Q: What surface of the target does this binder cover?

A: It lies across several strands and a neighboring loop rich in aromatic side chains, on a DUF1488 domain-containing protein from Oxalobacteraceae. All structures and binding outcomes here are computed predictions, not assay measurements.

Q: The target sequence is: MIEYKGYRISVSALEQTWGFAFGEWNGAYRIWQTDNPEPIQGVVEGSAPSAYEAERKALRVVKFAIDDAIRRSGEHLRSALQHPDERLVF

The starting 76-residue minibinder is: SKEALLRAAAWATQRHMYDWNGGNPLTEEEEREFLRAAEEVLRKIEESDDLTKEDVYRLVREAMQKAEAEIERAKQ

Predicted starting complex, target first:
Amino acid sequence: MIEYKGYRISVSALEQTWGFAFGEWNGAYRIWQTDNPEPIQGVVEGSAPSAYEAERKALRVVKFAIDDAIRRSGEHLRSALQHPDERLVF
Amino acid sequence: SKEALLRAAAWATQRHMYDWNGGNPLTEEEEREFLRAAEEVLRKIEESDDLTKEDVYRLVREAMQKAEAEIERAKQ
């Protein structure tokens, strides 16, 4: 668990055990704000060759999103991390 | 390219499984059902020439929802 500019961040790595990308990893994240028990969570698009690299990528993505959201008054974090298919009707 | 579509499907599948059940670990049976459904989507991608990434995301969503129904039925 890492604290960053008022957010608490947890990253992890998900191994792909099927299909074309077998043996690659996706970074995953959970982000908590003060006073909100429900985390913002997701999986980083783009795989990595190891769990370590996937976690580093996820942390980098999350920190950049938090910095961007703070520049835009903090209310856009979920939108900044939203994948196009989460924005569109599923 | 088909590689890009296959990677999009893999990502969307991982995202769905990660979000399922509040992010709690899947049982072996749940994982098998989701992965079986994902393999069907991969086959559809290999067989098609004109899918877009949006088509792939929709196919994954539909496949995952079907797998969820199968999982839920197995609990009853």
């Amino acid at each position: 668990m890492i604290e960053y500019k008022g957010y608490r961040i947890s990253v992890s790595a998900l191994e792909q055990t099927w299909g074309f990308a077998f043996g690659e990893w996706n970074g995953a994240y959970r982000i908590w704000q003060t006073d909100n028990p429900e985390p913002i969570q997701g999986v980083v698009e783009g795989s990595a060759p190891s769990a370590y690299e996937a976690e580093r990528k996820a942390l980098r993505v999350v920190k950049f999103a938090i910095d961007d959201a703070i520049r835009r008054s903090g209310e856009h974090l979920r939108s900044a991390l939203q994948h196009p298919d989460e924005r569109l009707v599923f | 390219s088909k590689e890009a579509l296959l990677r999009a499907a893999a990502w969307a599948t991982q995202r769905h499984m990660y979000d399922w059940n509040g992010g709690n670990p899947l049982t072996e049976e749940e994982e098998r059902e989701f992965l079986r459904a994902a393999e069907e989507v991969l086959r559809k991608i290999e067989e098609s020439d004109d899918l877009t990434k949006e088509d792939v995301y929709r196919l994954v969503r539909e496949a995952m929802q079907k797998a969820e129904a199968e999982i839920e039925r197995a609990k009853q």

How do they meet?

A: Along binder helix 1, E3, L6 and R7 gather around target F20, T13 and Q14 touch target W18, and W11, R15 and Y18 cover target V43. Helix 2 also reaches the aromatic loop.

Q: What does the binder mutant E3→R/R61→K do? E3 rests against target F20, while R61 in helix 3 has no steady partner.

A: Predicted binding is weaker, so the starting design remains the current lead. The mutant cannot be placed reliably on the target, and neither substitution can be singled out.

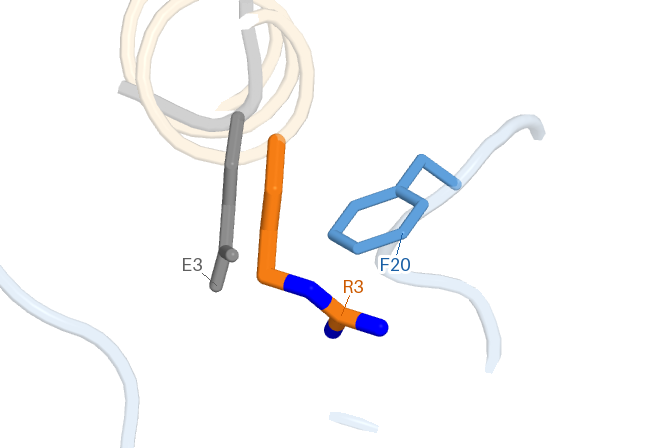
E3→R beside target F20, with the old side chain gray, the new one orange and target residues blue. Here and below, any dashes link polar atoms that lie close in one sampled model; only those that persist from model to model count as bonds in the text.

Q: And Q14→Y? Q14 touches target L14 and W18 and hydrogen-bonds to the backbone of target E15.

A: This is expected to reduce affinity. No dependable bound structure emerges, but the ring may be too bulky for the site.

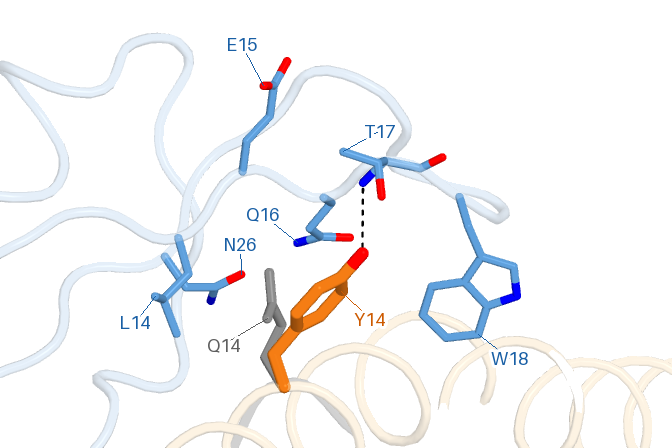
Q14→Y among target L14, E15, Q16 and W18.

Q: What about Q14→V/R15→G/L35→M/E39→Q? Besides Q14, it changes R15 on target V43 and two helix 2 residues: L35 on target W18, and E39, which bonds to the backbone of target G19.

A: It ranks far lower, with no trustworthy placement. Glycine could destabilize helix 1, though the simultaneous changes obscure the cause.

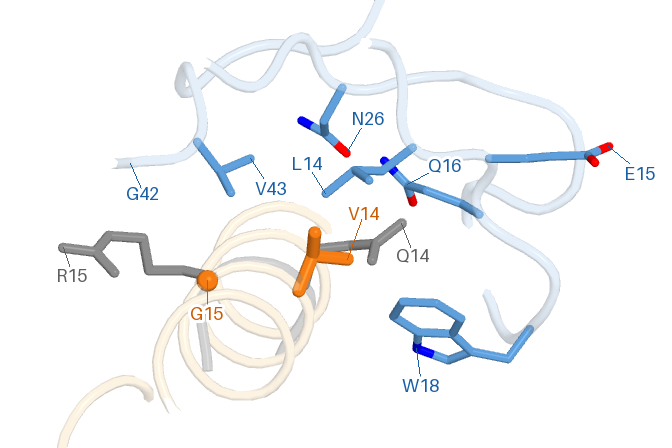
Q14→V/R15→G laid onto the earlier design's pose, near target L14, W18 and V43.

Q: How does Q14→H/R15→L/L35→K/R61→K fare? It again replaces the residues touching target L14, V43 and W18, along with R61.

A: It is expected to be a weaker binder, and the starting design stays. Its position on the target is uncertain, so contacts offer no explanation.

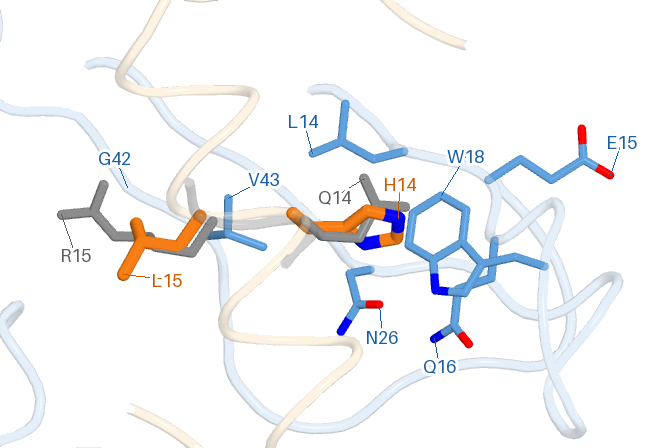
Q14→H/R15→L near target L14, W18 and V43.

Q: A10 in helix 1 only grazes target Q16 and W18. What happens with A10→D?

A: Predicted binding is stronger, and this becomes the current lead. D10 fits against target Q16, G19 and F20 and hydrogen-bonds to the backbone of target F20 and A21. Binder Q14 also gains a bond to target Q16. The short carboxylate probably anchors the loop by accepting hydrogen bonds from its backbone amides, which alanine's side chain cannot do.

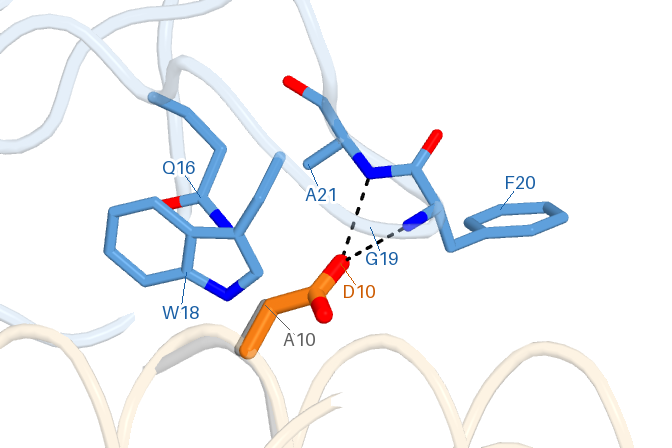
A10→D beside target Q16, G19, F20 and A21.

Q: Binder T13 and L35 both touch target W18. What does T13→V/L35→Y do?

A: The pair is predicted to impair binding and is dropped. Both new residues still touch W18, binder A38 and L42 join them, and Y35 hydrogen-bonds to target T17. However, D10 loses its packing against target Q16, as does Q14 against target W18. This mixed exchange does not clearly explain the outcome.

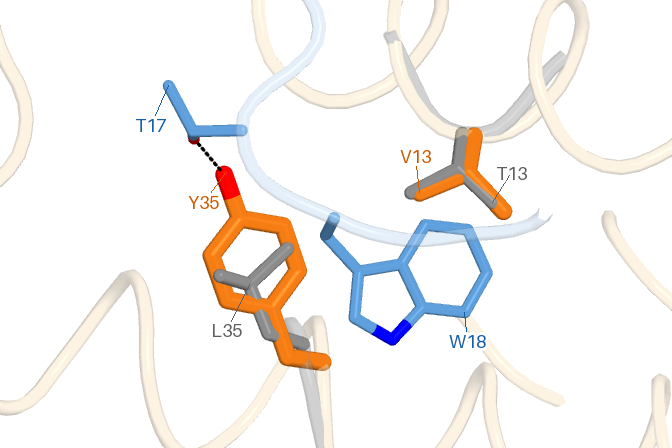
T13→V/L35→Y beside target T17 and W18.

Q: What of Q14→L/D19→L/E31→K/L35→Y? Q14 bonds to target E15 and Q16, and L35 touches target W18. In the current lead, D19 in helix 1 only brushes target Q41, and E31 in helix 2 target T17.

A: This mutant ranks higher, and all four substitutions carry forward. Binder L14 gives up glutamine's hydrogen bonds and lies against target L14 and N26. L19 rests on target Q41, Y35 bonds to target T17 while touching W18, and K31 has no lasting contact. Added nonpolar packing over the strands may help, but no substitution earns the credit alone.

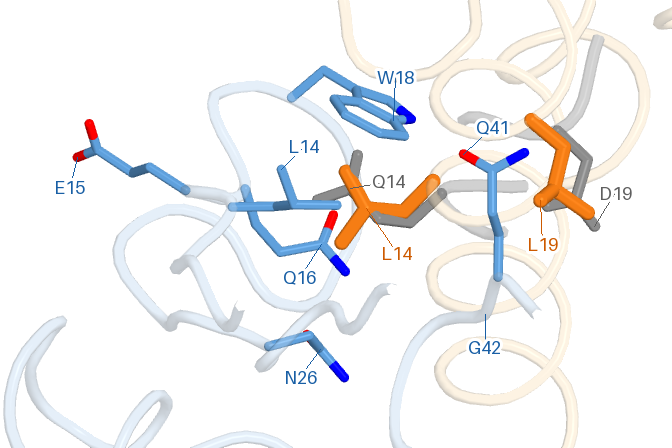
Q14→L/D19→L near target L14, N26 and Q41.

Q: And D10→H/W11→R? D10 bonds to the target loop's backbone, while W11 bonds to the backbone of target V43 and leans on target E45.

A: Predicted binding is far weaker, and no convincing complex forms in the model. Losing backbone anchors on both the loop and a strand is a plausible cause, though their shares cannot be separated.

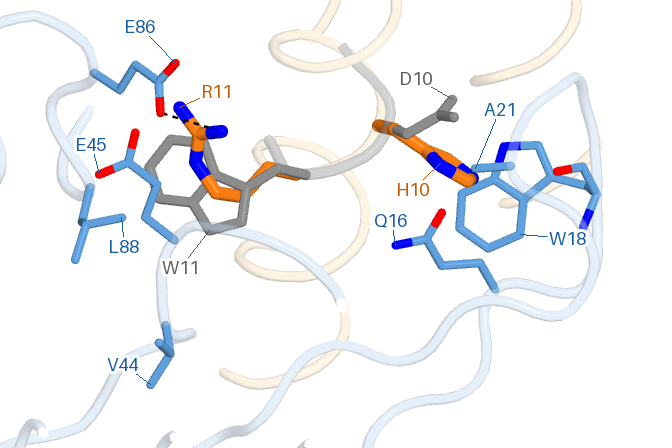
D10→H/W11→R near target W18, A21, V44 and E45.

Q: What does T13→V/E39→D do? T13 touches target W18, and E39 by now has no steady partner.

A: It is expected to enhance affinity and becomes the current lead. V13 keeps the W18 contact, D39 hydrogen-bonds to that tryptophan, and binder W11 and Y57 pick up target H83. The shorter acid may be better placed for the indole NH. Valine appears in both a losing and a winning pair, so its own effect is unclear.

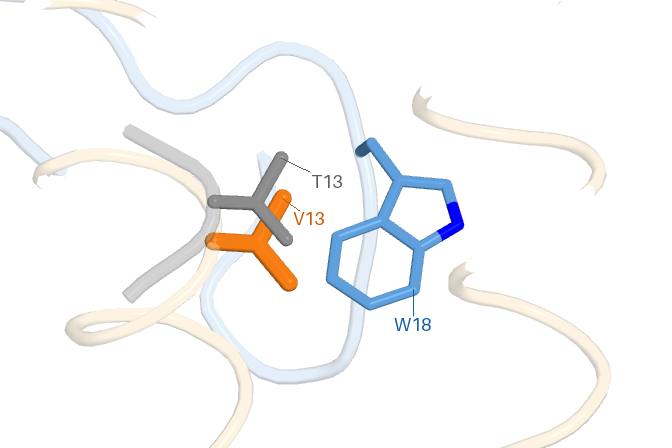
T13→V beside target W18.

Q: How about R15→H/A38→G? R15 lies on target V43 and now forms a salt bridge with target E86, while A38 in helix 2 touches target W18.

A: It ranks lower. H15 contacts target G42 and V43 without the salt bridge, and G38 hardly reaches W18. Either loss could matter, as could glycine's poor fit in a helix.

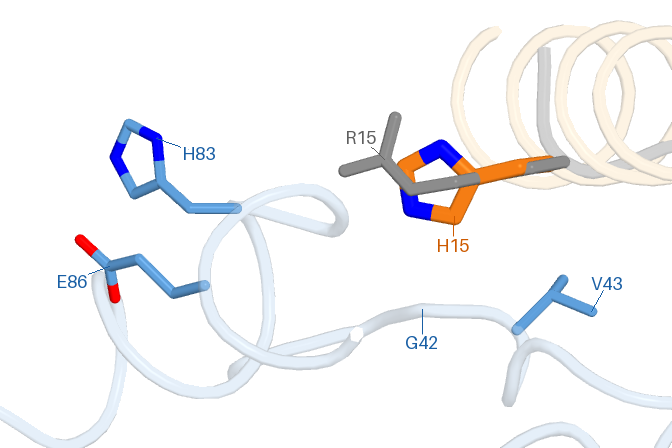
R15→H near target G42, V43, H83 and E86.

Q: What if R15→H comes alone, changing that same partner of target V43 and E86?

A: It too is predicted to impair binding, even with A38 intact. H15 again touches target G42 and V43 but forms no salt bridge, suggesting that arginine's reach or charge is useful here.

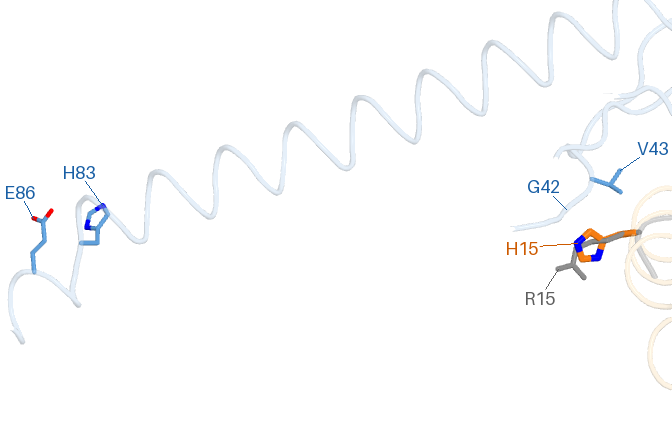
R15→H alone, with target G42, V43, H83 and E86.

Q: Binder L6 touches target F20, and Y35 meets target T17 and W18. What follows from L6→Y/Y35→L?

A: The mutant is expected to be a weaker binder. Y6 and L35 keep their aromatic partners, but the hydrogen bond to T17 disappears. That loss may contribute, although the larger residue at position 6 could also be responsible.

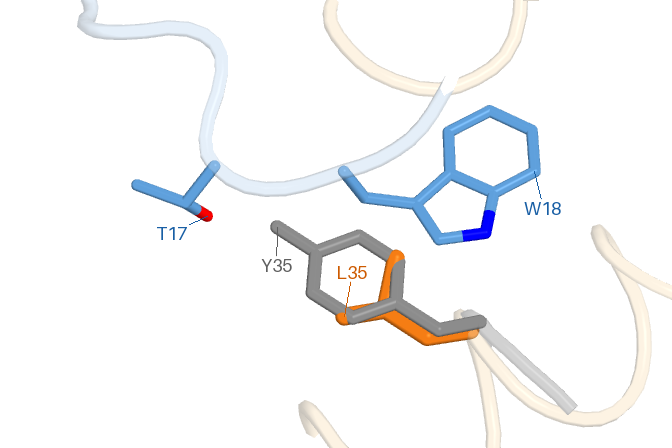
Y35→L beside target T17 and W18.

Q: And A4→R/A9→L, in helix 1? A4 has no regular target contact, and A9 just skims target W18.

A: This is predicted to improve binding, making it the current lead. L9 settles against W18, while R4 finds no steady partner. Binder K53 gains a salt bridge with target E45, though binder W11, V13 and R15 lose contacts with target H83, W18 and E86, respectively. Leucine probably covers the indole better than alanine, but an indirect effect of R4 remains possible.

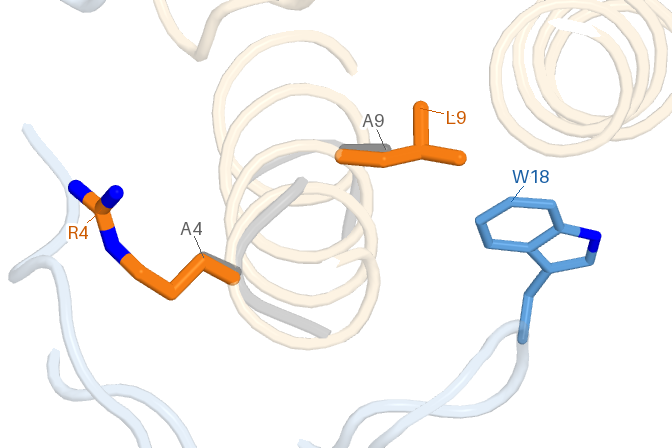
A4→R/A9→L with target W18.

Q: What about L14→Q/Y57→F? Binder L14 touches target L14 and N26, and Y57 in helix 3 hydrogen-bonds to target E45.

A: Predicted binding is about the same, so the current lead stays. Q14 bonds to the backbone of target L14 and E15, while F57 loses the E45 bond and only brushes target P84 and D85. The changes may offset each other, or both may matter little.

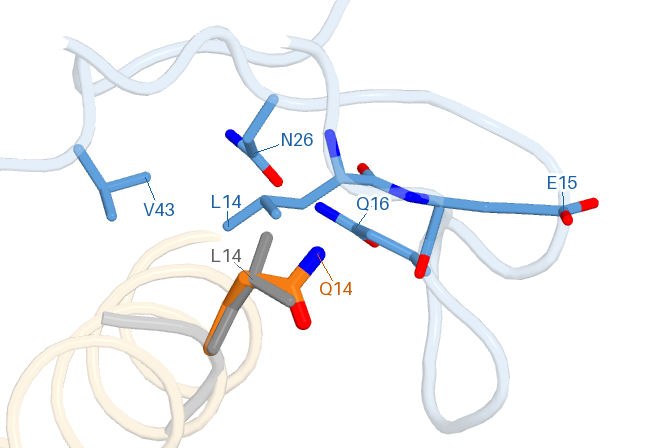
L14→Q among target L14, E15, Q16 and N26.

Q: How does R15→L/D39→M fare? R15 touches target V43, and D39 both touches and hydrogen-bonds to target W18.

A: It is expected to reduce affinity. L15 lies against target G42 and V43, and M39 touches W18 without the hydrogen bond. Nonpolar contact seemingly fails to replace the polar side chains at one or both sites. R15 has no salt bridge in the current lead, so losing one cannot be the reason.

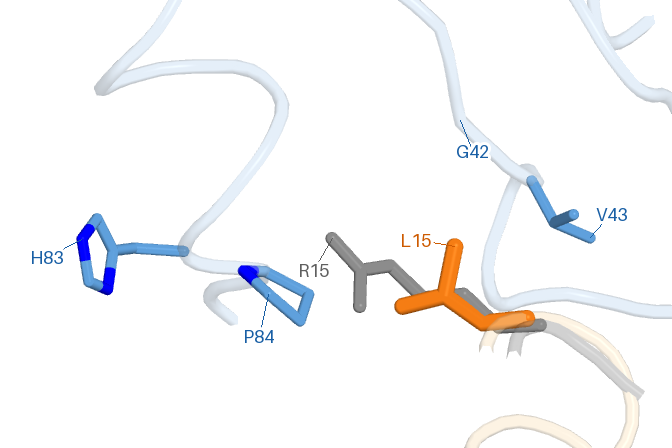
R15→L near target G42, V43, H83 and P84.

Q: And W11→I/L19→S? W11 bonds to the backbone of target V43 and rests on target E45, while L19 covers target Q41.

A: This ranks far lower. I11 touches V43 without a hydrogen bond, and S19 scarcely reaches Q41. Binder K53 and Y57 lose target E45, and binder G22 loses its backbone bond to target R30. New contacts from binder R15 to the V43 backbone and Y18 to R30 apparently cannot compensate. Tryptophan may organize this side of the interface, though it is never changed alone.

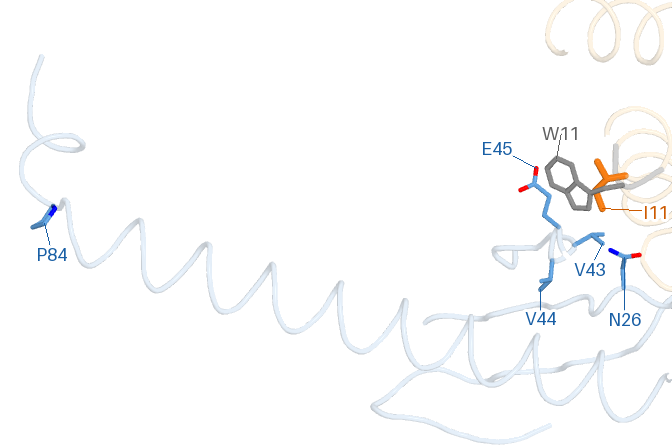
W11→I near target N26, V43, V44 and E45.

Q: Which design is best overall?

A: The current lead, which ranks far higher than the start. It carries A4→R/A9→L/A10→D/T13→V/Q14→L/D19→L/E31→K/L35→Y/E39→D.

Its sequence is: SKERLLRALDWAVLRHMYLWNGGNPLTEEEKREFYRAADEVLRKIEESDDLTKEDVYRLVREAMQKAEAEIERAKQ

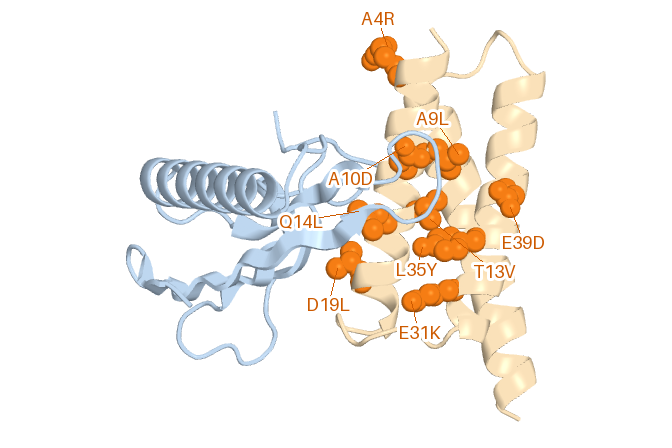
The final complex, with the target pale blue, the binder pale orange and side chains that differ from the start as orange spheres.

Q: What does this target want from a binder?

A: At the loop, the predictions favor aspartate at binder position 10, bonding to the backbone of target F20 and A21, the only gain traced to a single substitution. They also favor surrounding target W18 with binder L9, Y35, A38 and D39, combining nonpolar cover with hydrogen bonds, while binder E3, L6 and R7 flank target F20.

Over the strands, they favor binder W11 bonding to the backbone of target V43, a long, charged R15, and packing from Y18 and L19. Binder position 14 appears to accept leucine or glutamine, but not tyrosine. The predictions also argue against histidine at 15, and the mutants that put glycine into a helix or replace D10 or W11 all rank lower, although those changes always come with others.